Engineer: The target is a glutathione S-transferase from a flowering plant, and its sequence is: MADEIKLLRLWASPFCQRVELALKLKGLQYQLIDEDIWNKSELLLQSNPVHKKVPVLFHNGNAIAESFVIMEYIDETWKHTPLLPKHPHGRANARFWANFVDEKVTIRCECFLLV

The starting design is a helical minibinder of 91 residues: PSDIEEVLEVLEEIQPDGILYELALLIAAGSFFAASMDEVEDEEEIEALDRIMTVILKNLKKLKEKYGSEVLEELYEEFEELYEEFERKYQ

This is the structural model for those sequences.
Amino acid sequence: MADEIKLLRLWASPFCQRVELALKLKGLQYQLIDEDIWNKSELLLQSNPVHKKVPVLFHNGNAIAESFVIMEYIDETWKHTPLLPKHPHGRANARFWANFVDEKVTIRCECFLLV
Amino acid sequence: PSDIEEVLEVLEEIQPDGILYELALLIAAGSFFAASMDEVEDEEEIEALDRIMTVILKNLKKLKEKYGSEVLEELYEEFEELYEEFERKYQ
Repeated sequence: MADEIKLLRLWASPFCQRVELALKLKGLQYQLIDEDIWNKSELLLQSNPVHKKVPVLFHNGNAIAESFVIMEYIDETWKHTPLLPKHPHGRANARFWANFVDEKVTIRCECFLLV
Repeated sequence: PSDIEEVLEVLEEIQPDGILYELALLIAAGSFFAASMDEVEDEEEIEALDRIMTVILKNLKKLKEKYGSEVLEELYEEFEELYEEFERKYQ
């Protein structure tokens, strides 16, 4: 059975761009659903009611939010061509620096775009 | 240190293990570069921005050669075009 993959995203968001890159590197086919930051859709509000932000990945109808959560889900679900560290220390270190980058770098850009 | 110098330090000292985390860093730094290039005021910050993109392009080149991916080639070209725009602005 083929997997159904949809990504609710904003084209300019680095959070969304990292998820798209993960899907492309895994060679997965997916549908893009564009979100309007000025008029949040019912789909967004239902699928990510806590943060009400993109990206949201739909895999066979199941919604998954938060870009790094989505990226880890993708790598764990489709195991060919591993894109993340295997051993626990490497994974912990990578997560630490990913969070640091988001706090110090990424958020400076997203506040401008995603109000 | 300024925000620009902090981003440069992250790029120079931190090489996350795993391609997705490294790409997330490089994309974030590229977005930061794009947002900053219109706001920078002094020569020291302009030089730091130049080094940021140089590091981004160097690391992204290594990744695209290692993985041989058209996706990474396209990303590299996008950042290269942004760097050319920066160079034209500040020479």

Where does it sit?

Analyst: On a mostly helical surface that includes the target's Leu21, Phe68, Trp97, Val105 and Arg108, plus a loop running from Thr81 to Pro85. All structures and binding effects here are computed predictions, and none is a measurement.

Engineer: Each round modifies the best design so far. What happens with alanine in place of Val71, in the binder's fourth helix?

Analyst: It makes a better predicted binder, so it is carried forward. Valine rests against the target's Leu21 and Lys24, while alanine touches only Lys24. Losing a contact hardly explains a gain, but alanine suits helices better than valine and may fit more easily.

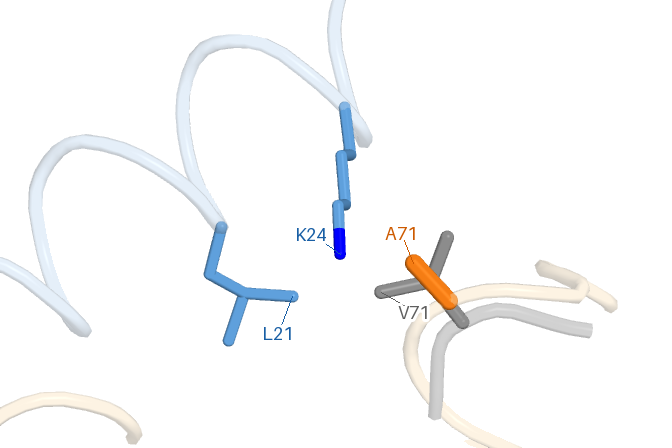
Alanine in place of Val71 near the target's Leu21 and Lys24, with the old side chain gray, the new one orange and target residues blue. The close-ups each come from a single predicted structure, whose polar contacts are dashed; the description keeps to bonds found in a majority of the models.

Engineer: And glutamate in place of Leu72, next door?

Analyst: The modelled interaction gets far weaker, and the binder has no reliable placement. Leucine lies against the target's Leu21 and Leu25, a greasy patch where a charge is probably costly to bury.

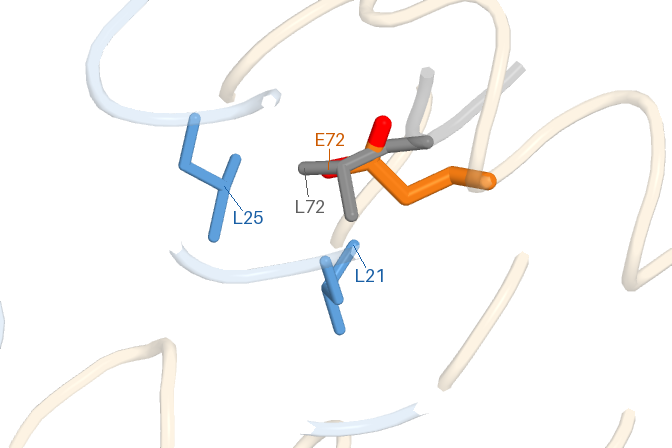
Glutamate in place of Leu72, with the target's Leu21 and Leu25.

Engineer: Suppose the binder takes methionine in place of Leu25, valine in place of Ile27 and leucine in place of Ala29, all in its second helix, plus lysine in place of Ala71.

Analyst: The calculation strongly disfavors that set and settles on no convincing complex. Beforehand, the binder's Leu25 meets the target's Val101, and Ile27 meets Pro14, Gln17 and Arg18. Ala29 grazes the target's Val105, and Ala71 touches its Lys24. Reshaped packing or repulsion between lysines could be responsible, but no single substitution can be blamed.

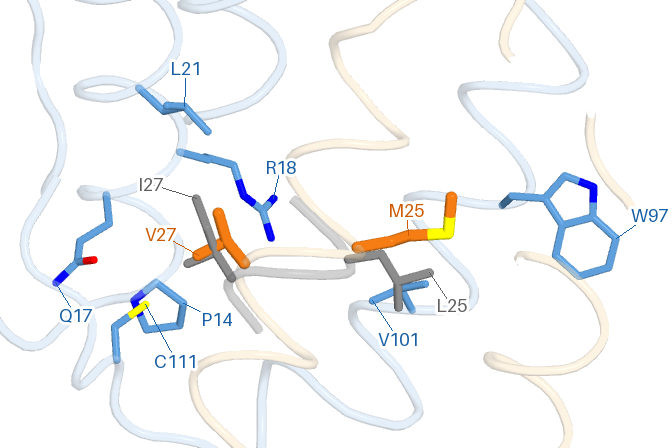
Valine in place of Ile27 and methionine in place of Leu25, with target residues including Pro14, Gln17, Arg18 and Val101.

Engineer: What about glutamate in place of Asp3 in the first helix, with tyrosine in place of Leu23, phenylalanine in place of Leu25 and proline in place of Ala35 in the second?

Analyst: Predicted affinity falls sharply, leaving no trustworthy pose. Asp3 normally forms a salt bridge with the target's Arg108, while the other three pack against its Leu21, Val101 and Phe112, respectively. The rings may crowd the interface and proline may distort the helix, though their effects cannot be separated.

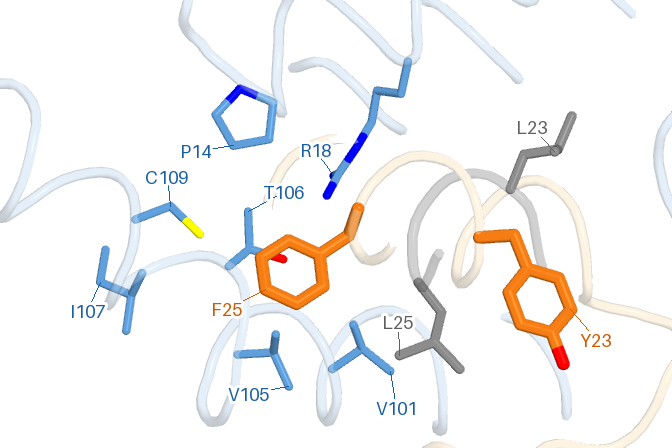
Phenylalanine in place of Leu25 and tyrosine in place of Leu23, laid onto the earlier design's pose, with target residues including Pro14, Arg18, Val101 and Val105.

Engineer: Back in the fourth helix, how does glutamate in place of Ala71 fare?

Analyst: It comes out behind in the prediction. Both side chains touch the target's Lys24, but glutamate forms no salt bridge despite the opposite charge. Taken with the valine result, this suggests that a small side chain fits best.

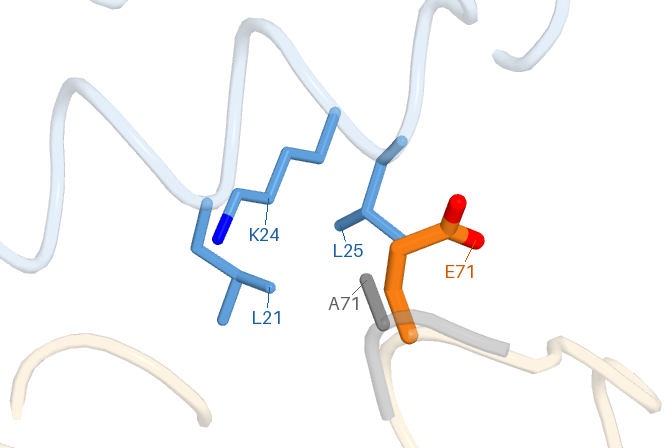
Glutamate in place of Ala71, with the target's Leu21, Lys24 and Leu25.

Engineer: And valine in place of Leu75, a turn farther along?

Analyst: That is a poorer predicted binder. Either residue only brushes the target's Leu21, but the binder's Ile27 loses its contact with the target's Arg18. The shorter side chain may alter how the binder's helices support each other.

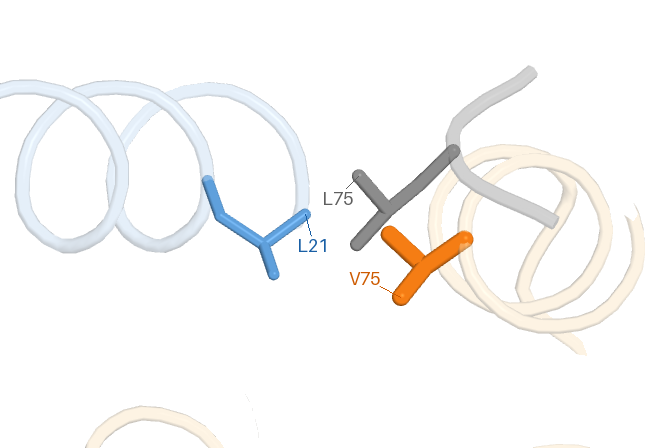
Valine in place of Leu75, with the target's Leu21.

Engineer: What does histidine in place of Gly18 do, in the loop before the second helix?

Analyst: Predicted affinity rises, and this becomes the best design so far. Glycine skims the target's Leu83, Leu84 and Pro85, whereas histidine lays its ring against Pro85 and Ala94. That packing apparently outweighs two losses: the binder's Asp17 leaves the target's Pro85, and its Ile19 gives up a backbone hydrogen bond with the target's Leu83.

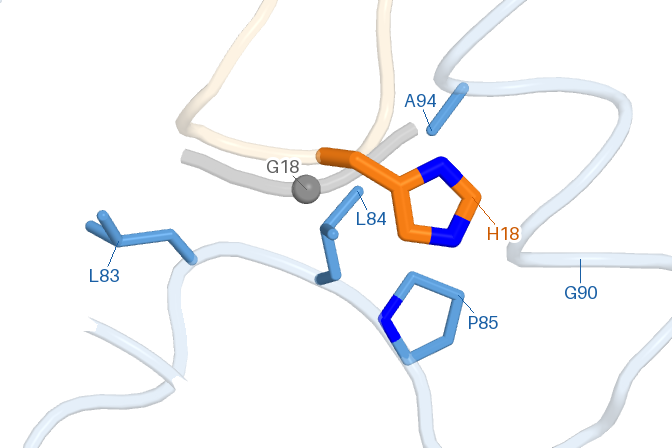
Histidine in place of Gly18, with target residues including Leu83, Pro85 and Ala94.

Engineer: And histidine in place of Leu23, in the second helix?

Analyst: It comes out far behind in the prediction, with no dependable docking. Leucine sits against the target's Leu21, and a polar, rigid ring is probably a poor substitute. The earlier set with tyrosine here is consistent with that, though it carries other substitutions.

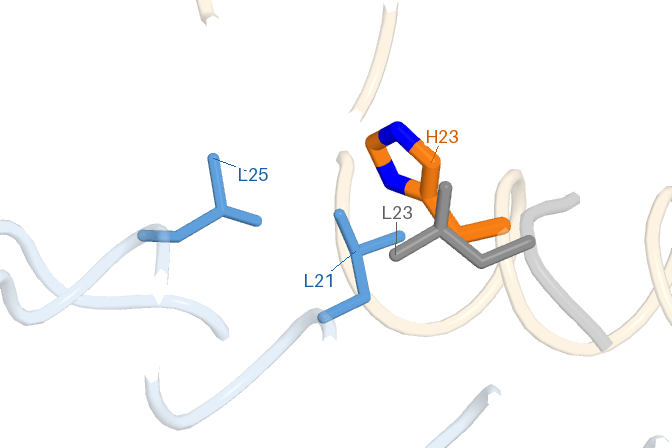
Histidine in place of Leu23, with the target's Leu21 and Leu25.

Engineer: Take methionine in place of Asp3, lysine in place of the loop residue Ile14, histidine in place of Tyr21 in the second helix, and phenylalanine in place of Ala29.

Analyst: The result is a much poorer predicted binder whose position is uncertain. Methionine cannot keep the salt bridge to the target's Arg108. Lysine brings charge where isoleucine meets the target's Trp97 and Phe100, histidine shrinks the ring against its Trp97 and Ala98, and phenylalanine adds bulk near its Val105. Any of these could contribute.

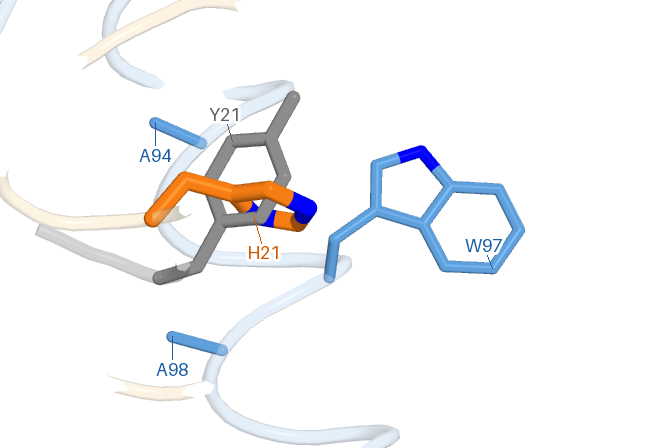
Histidine in place of Tyr21, with the target's Ala94, Trp97 and Ala98.

Engineer: How about lysine in place of Glu6, in the first helix?

Analyst: The calculation disfavors it heavily. Glutamate forms a salt bridge with the target's Arg108. Lysine still lies against that arginine but puts positive charge beside positive charge, so attraction presumably turns into repulsion.

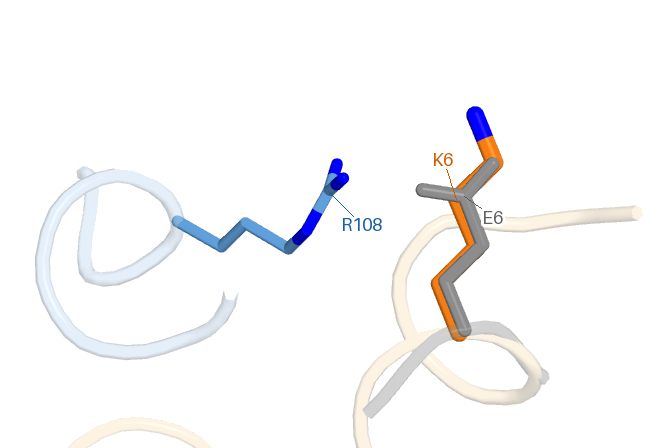
Lysine in place of Glu6, with the target's Arg108.

Engineer: What comes of alanine in place of Val10 in the first helix, alanine in place of Leu20 and arginine in place of Tyr21 in the second, and methionine in place of Leu72?

Analyst: The modelled interaction weakens greatly, and no credible arrangement emerges. Val10 normally touches the target's Phe100 and Val105. Leu20 nestles among its Phe68, Met71, Leu83 and Leu84, with a backbone hydrogen bond to Leu83. Tyr21 meets the target's Trp97 and Ala98, and Leu72 its Leu21 and Leu25. Stripping hydrophobic bulk while adding charge is a plausible cause, but the individual shares are unknown.

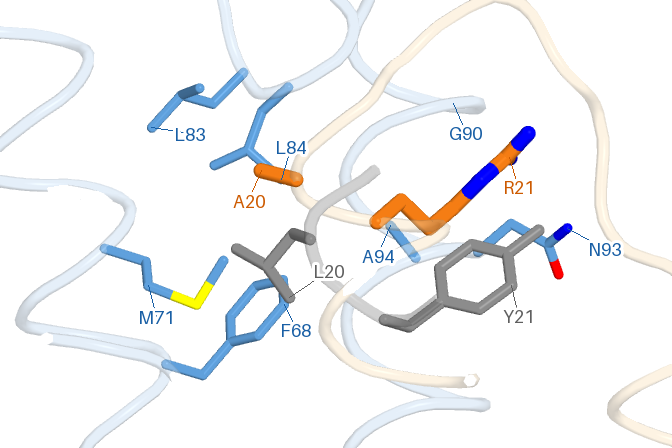
Alanine in place of Leu20 and arginine in place of Tyr21, with target residues including Phe68, Met71, Leu83 and Ala94.

Engineer: And tyrosine in place of Ser69, in the loop before the fourth helix?

Analyst: Predicted affinity falls. Serine scarcely reaches the target's Leu25, while tyrosine packs against both that residue and Thr81. The binder's Ser31 also gains the target's Pro14, but its Leu72 loses the target's Leu21. The ring may shift the binder at the expense of more useful packing.

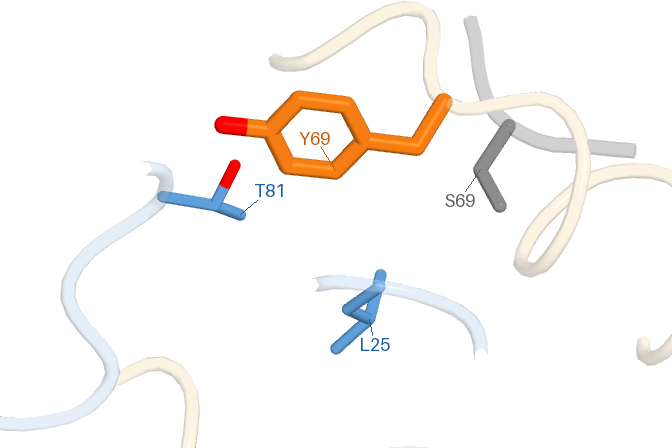
Tyrosine in place of Ser69, with the target's Leu25 and Thr81.

Engineer: What about leucine in place of Ala28, midway along the second helix?

Analyst: That lands far behind in the prediction. Alanine tucks against the target's Val105 and Thr106, and leucine trades Thr106 for Pro14, which the binder's Ser31 also picks up. Meanwhile, the binder's Asp3 and Glu6 lose their salt bridges to the target's Arg108, and its Val7 leaves Val105. The extra bulk seems to lever the first helix away.

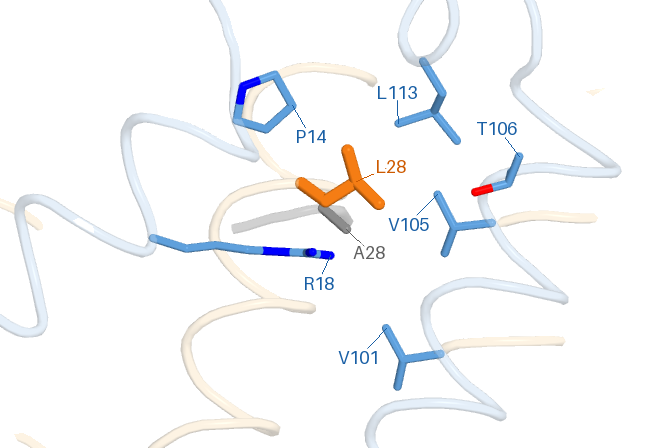
Leucine in place of Ala28, with target residues including Pro14, Val105 and Thr106.

Engineer: And leucine in place of Val10?

Analyst: The modelled interaction gets weaker. Valine touches the target's Phe100 and Val105, but leucine keeps only Phe100. Both are hydrophobic, so valine's compact shape probably makes the difference.

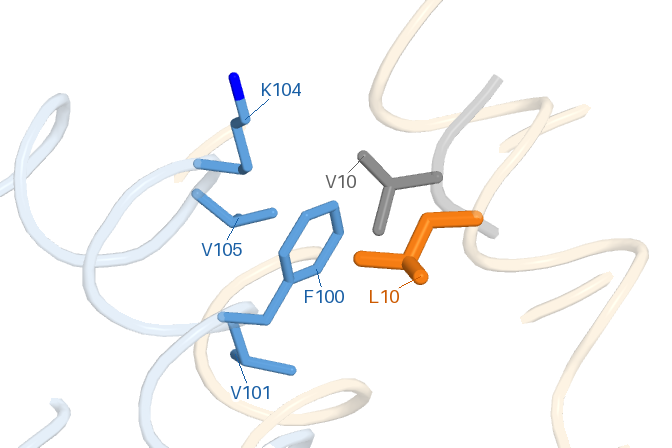
Leucine in place of Val10, with target residues including Phe100 and Val105.

Engineer: Consider methionine in place of Glu9 in the first helix, glutamate in place of Gln15 in the following loop, methionine in place of Ala35, and leucine in place of Tyr67 in the third helix.

Analyst: The calculation favors this set, and all four are carried forward. Positions 9 and 15 have no lasting target contact before or after. Ala35 only grazes the target's Glu110 and Cys111, while methionine packs against its Cys109 and Phe112. Tyr67 rests on the target's Thr81, while leucine just brushes Thr81 and Leu25. Methionine's nonpolar reach at 35 is an appealing explanation, but no round isolates it.

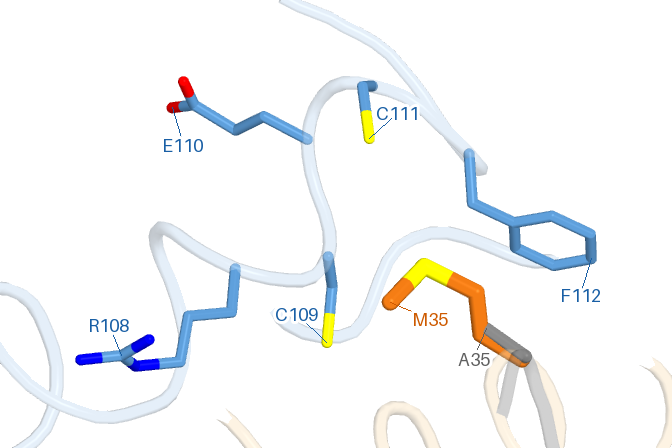
Methionine in place of Ala35, with target residues including Cys109 and Phe112.

Engineer: How does isoleucine in place of the binder's Leu25 do?

Analyst: It yields a poorer predicted binder. Both residues pack against the target's Val101, so the contacts don't explain the drop. Branching close to the backbone may suit this helix less well.

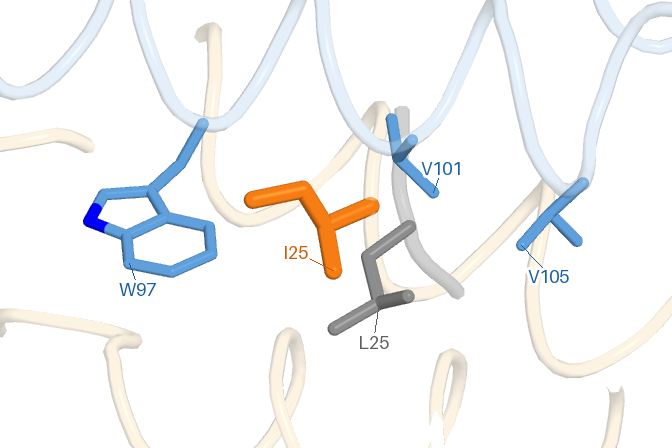
Isoleucine in place of Leu25, with the target's Trp97, Val101 and Val105.

Engineer: And valine in place of Glu39, late in the second helix?

Analyst: Predicted affinity is essentially unchanged, so glutamate stays. Neither side chain makes a persistent target contact, which fits the lack of effect.

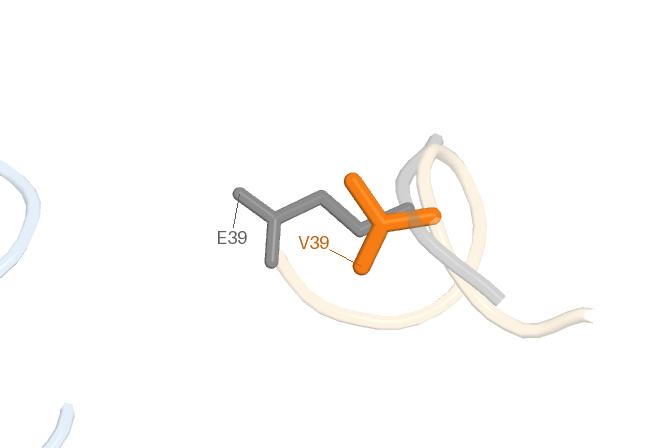
Valine in place of Glu39, with no target residue close enough to be drawn.

Engineer: Which design is best overall?

Analyst: The one combining Met9, Glu15, His18, Met35, Leu67 and Ala71. It is a far better predicted binder than the start, with a confidently modelled interface. Its sequence is: PSDIEEVLMVLEEIEPDHILYELALLIAAGSFFAMSMDEVEDEEEIEALDRIMTVILKNLKKLKEKLGSEALEELYEEFEELYEEFERKYQ

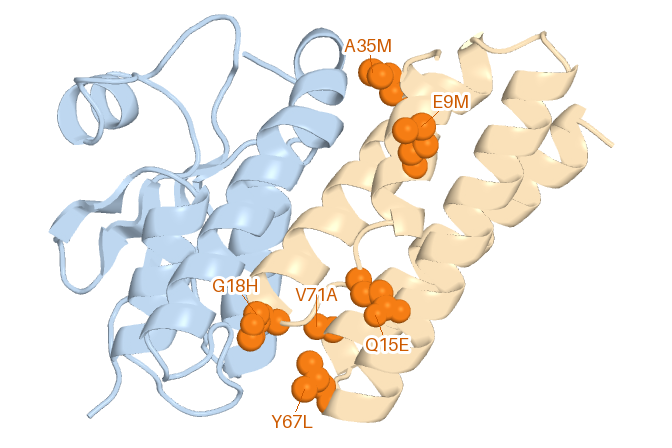
The final complex, with the target pale blue, the binder pale orange and side chains that differ from the start as orange spheres.

Engineer: So what does this target want from a binder?

Analyst: The predictions favor a closely fitted hydrophobic face. That means leucines at binder positions 23 and 72 against the target's Leu21 and Leu25, another at 25 against Val101, and valine at 10 against Phe100 and Val105. The binder's Ile14, Leu20, Tyr21 and Ile27 also carry the modelled interface, though they are only changed in combinations.

Around that face, the calculation favors acidic residues facing the target's Arg108, with firmer evidence for the binder's Glu6 than for Asp3. It prefers alanine at 28 and 71, leucine at 75, histidine at 18 against the target's Pro85 and Ala94, and possibly methionine at 35. It disfavors polar or charged groups on the target's leucine patch, positive charge beside Arg108, and added bulk at 28 or 69, where new contacts come at the cost of existing ones.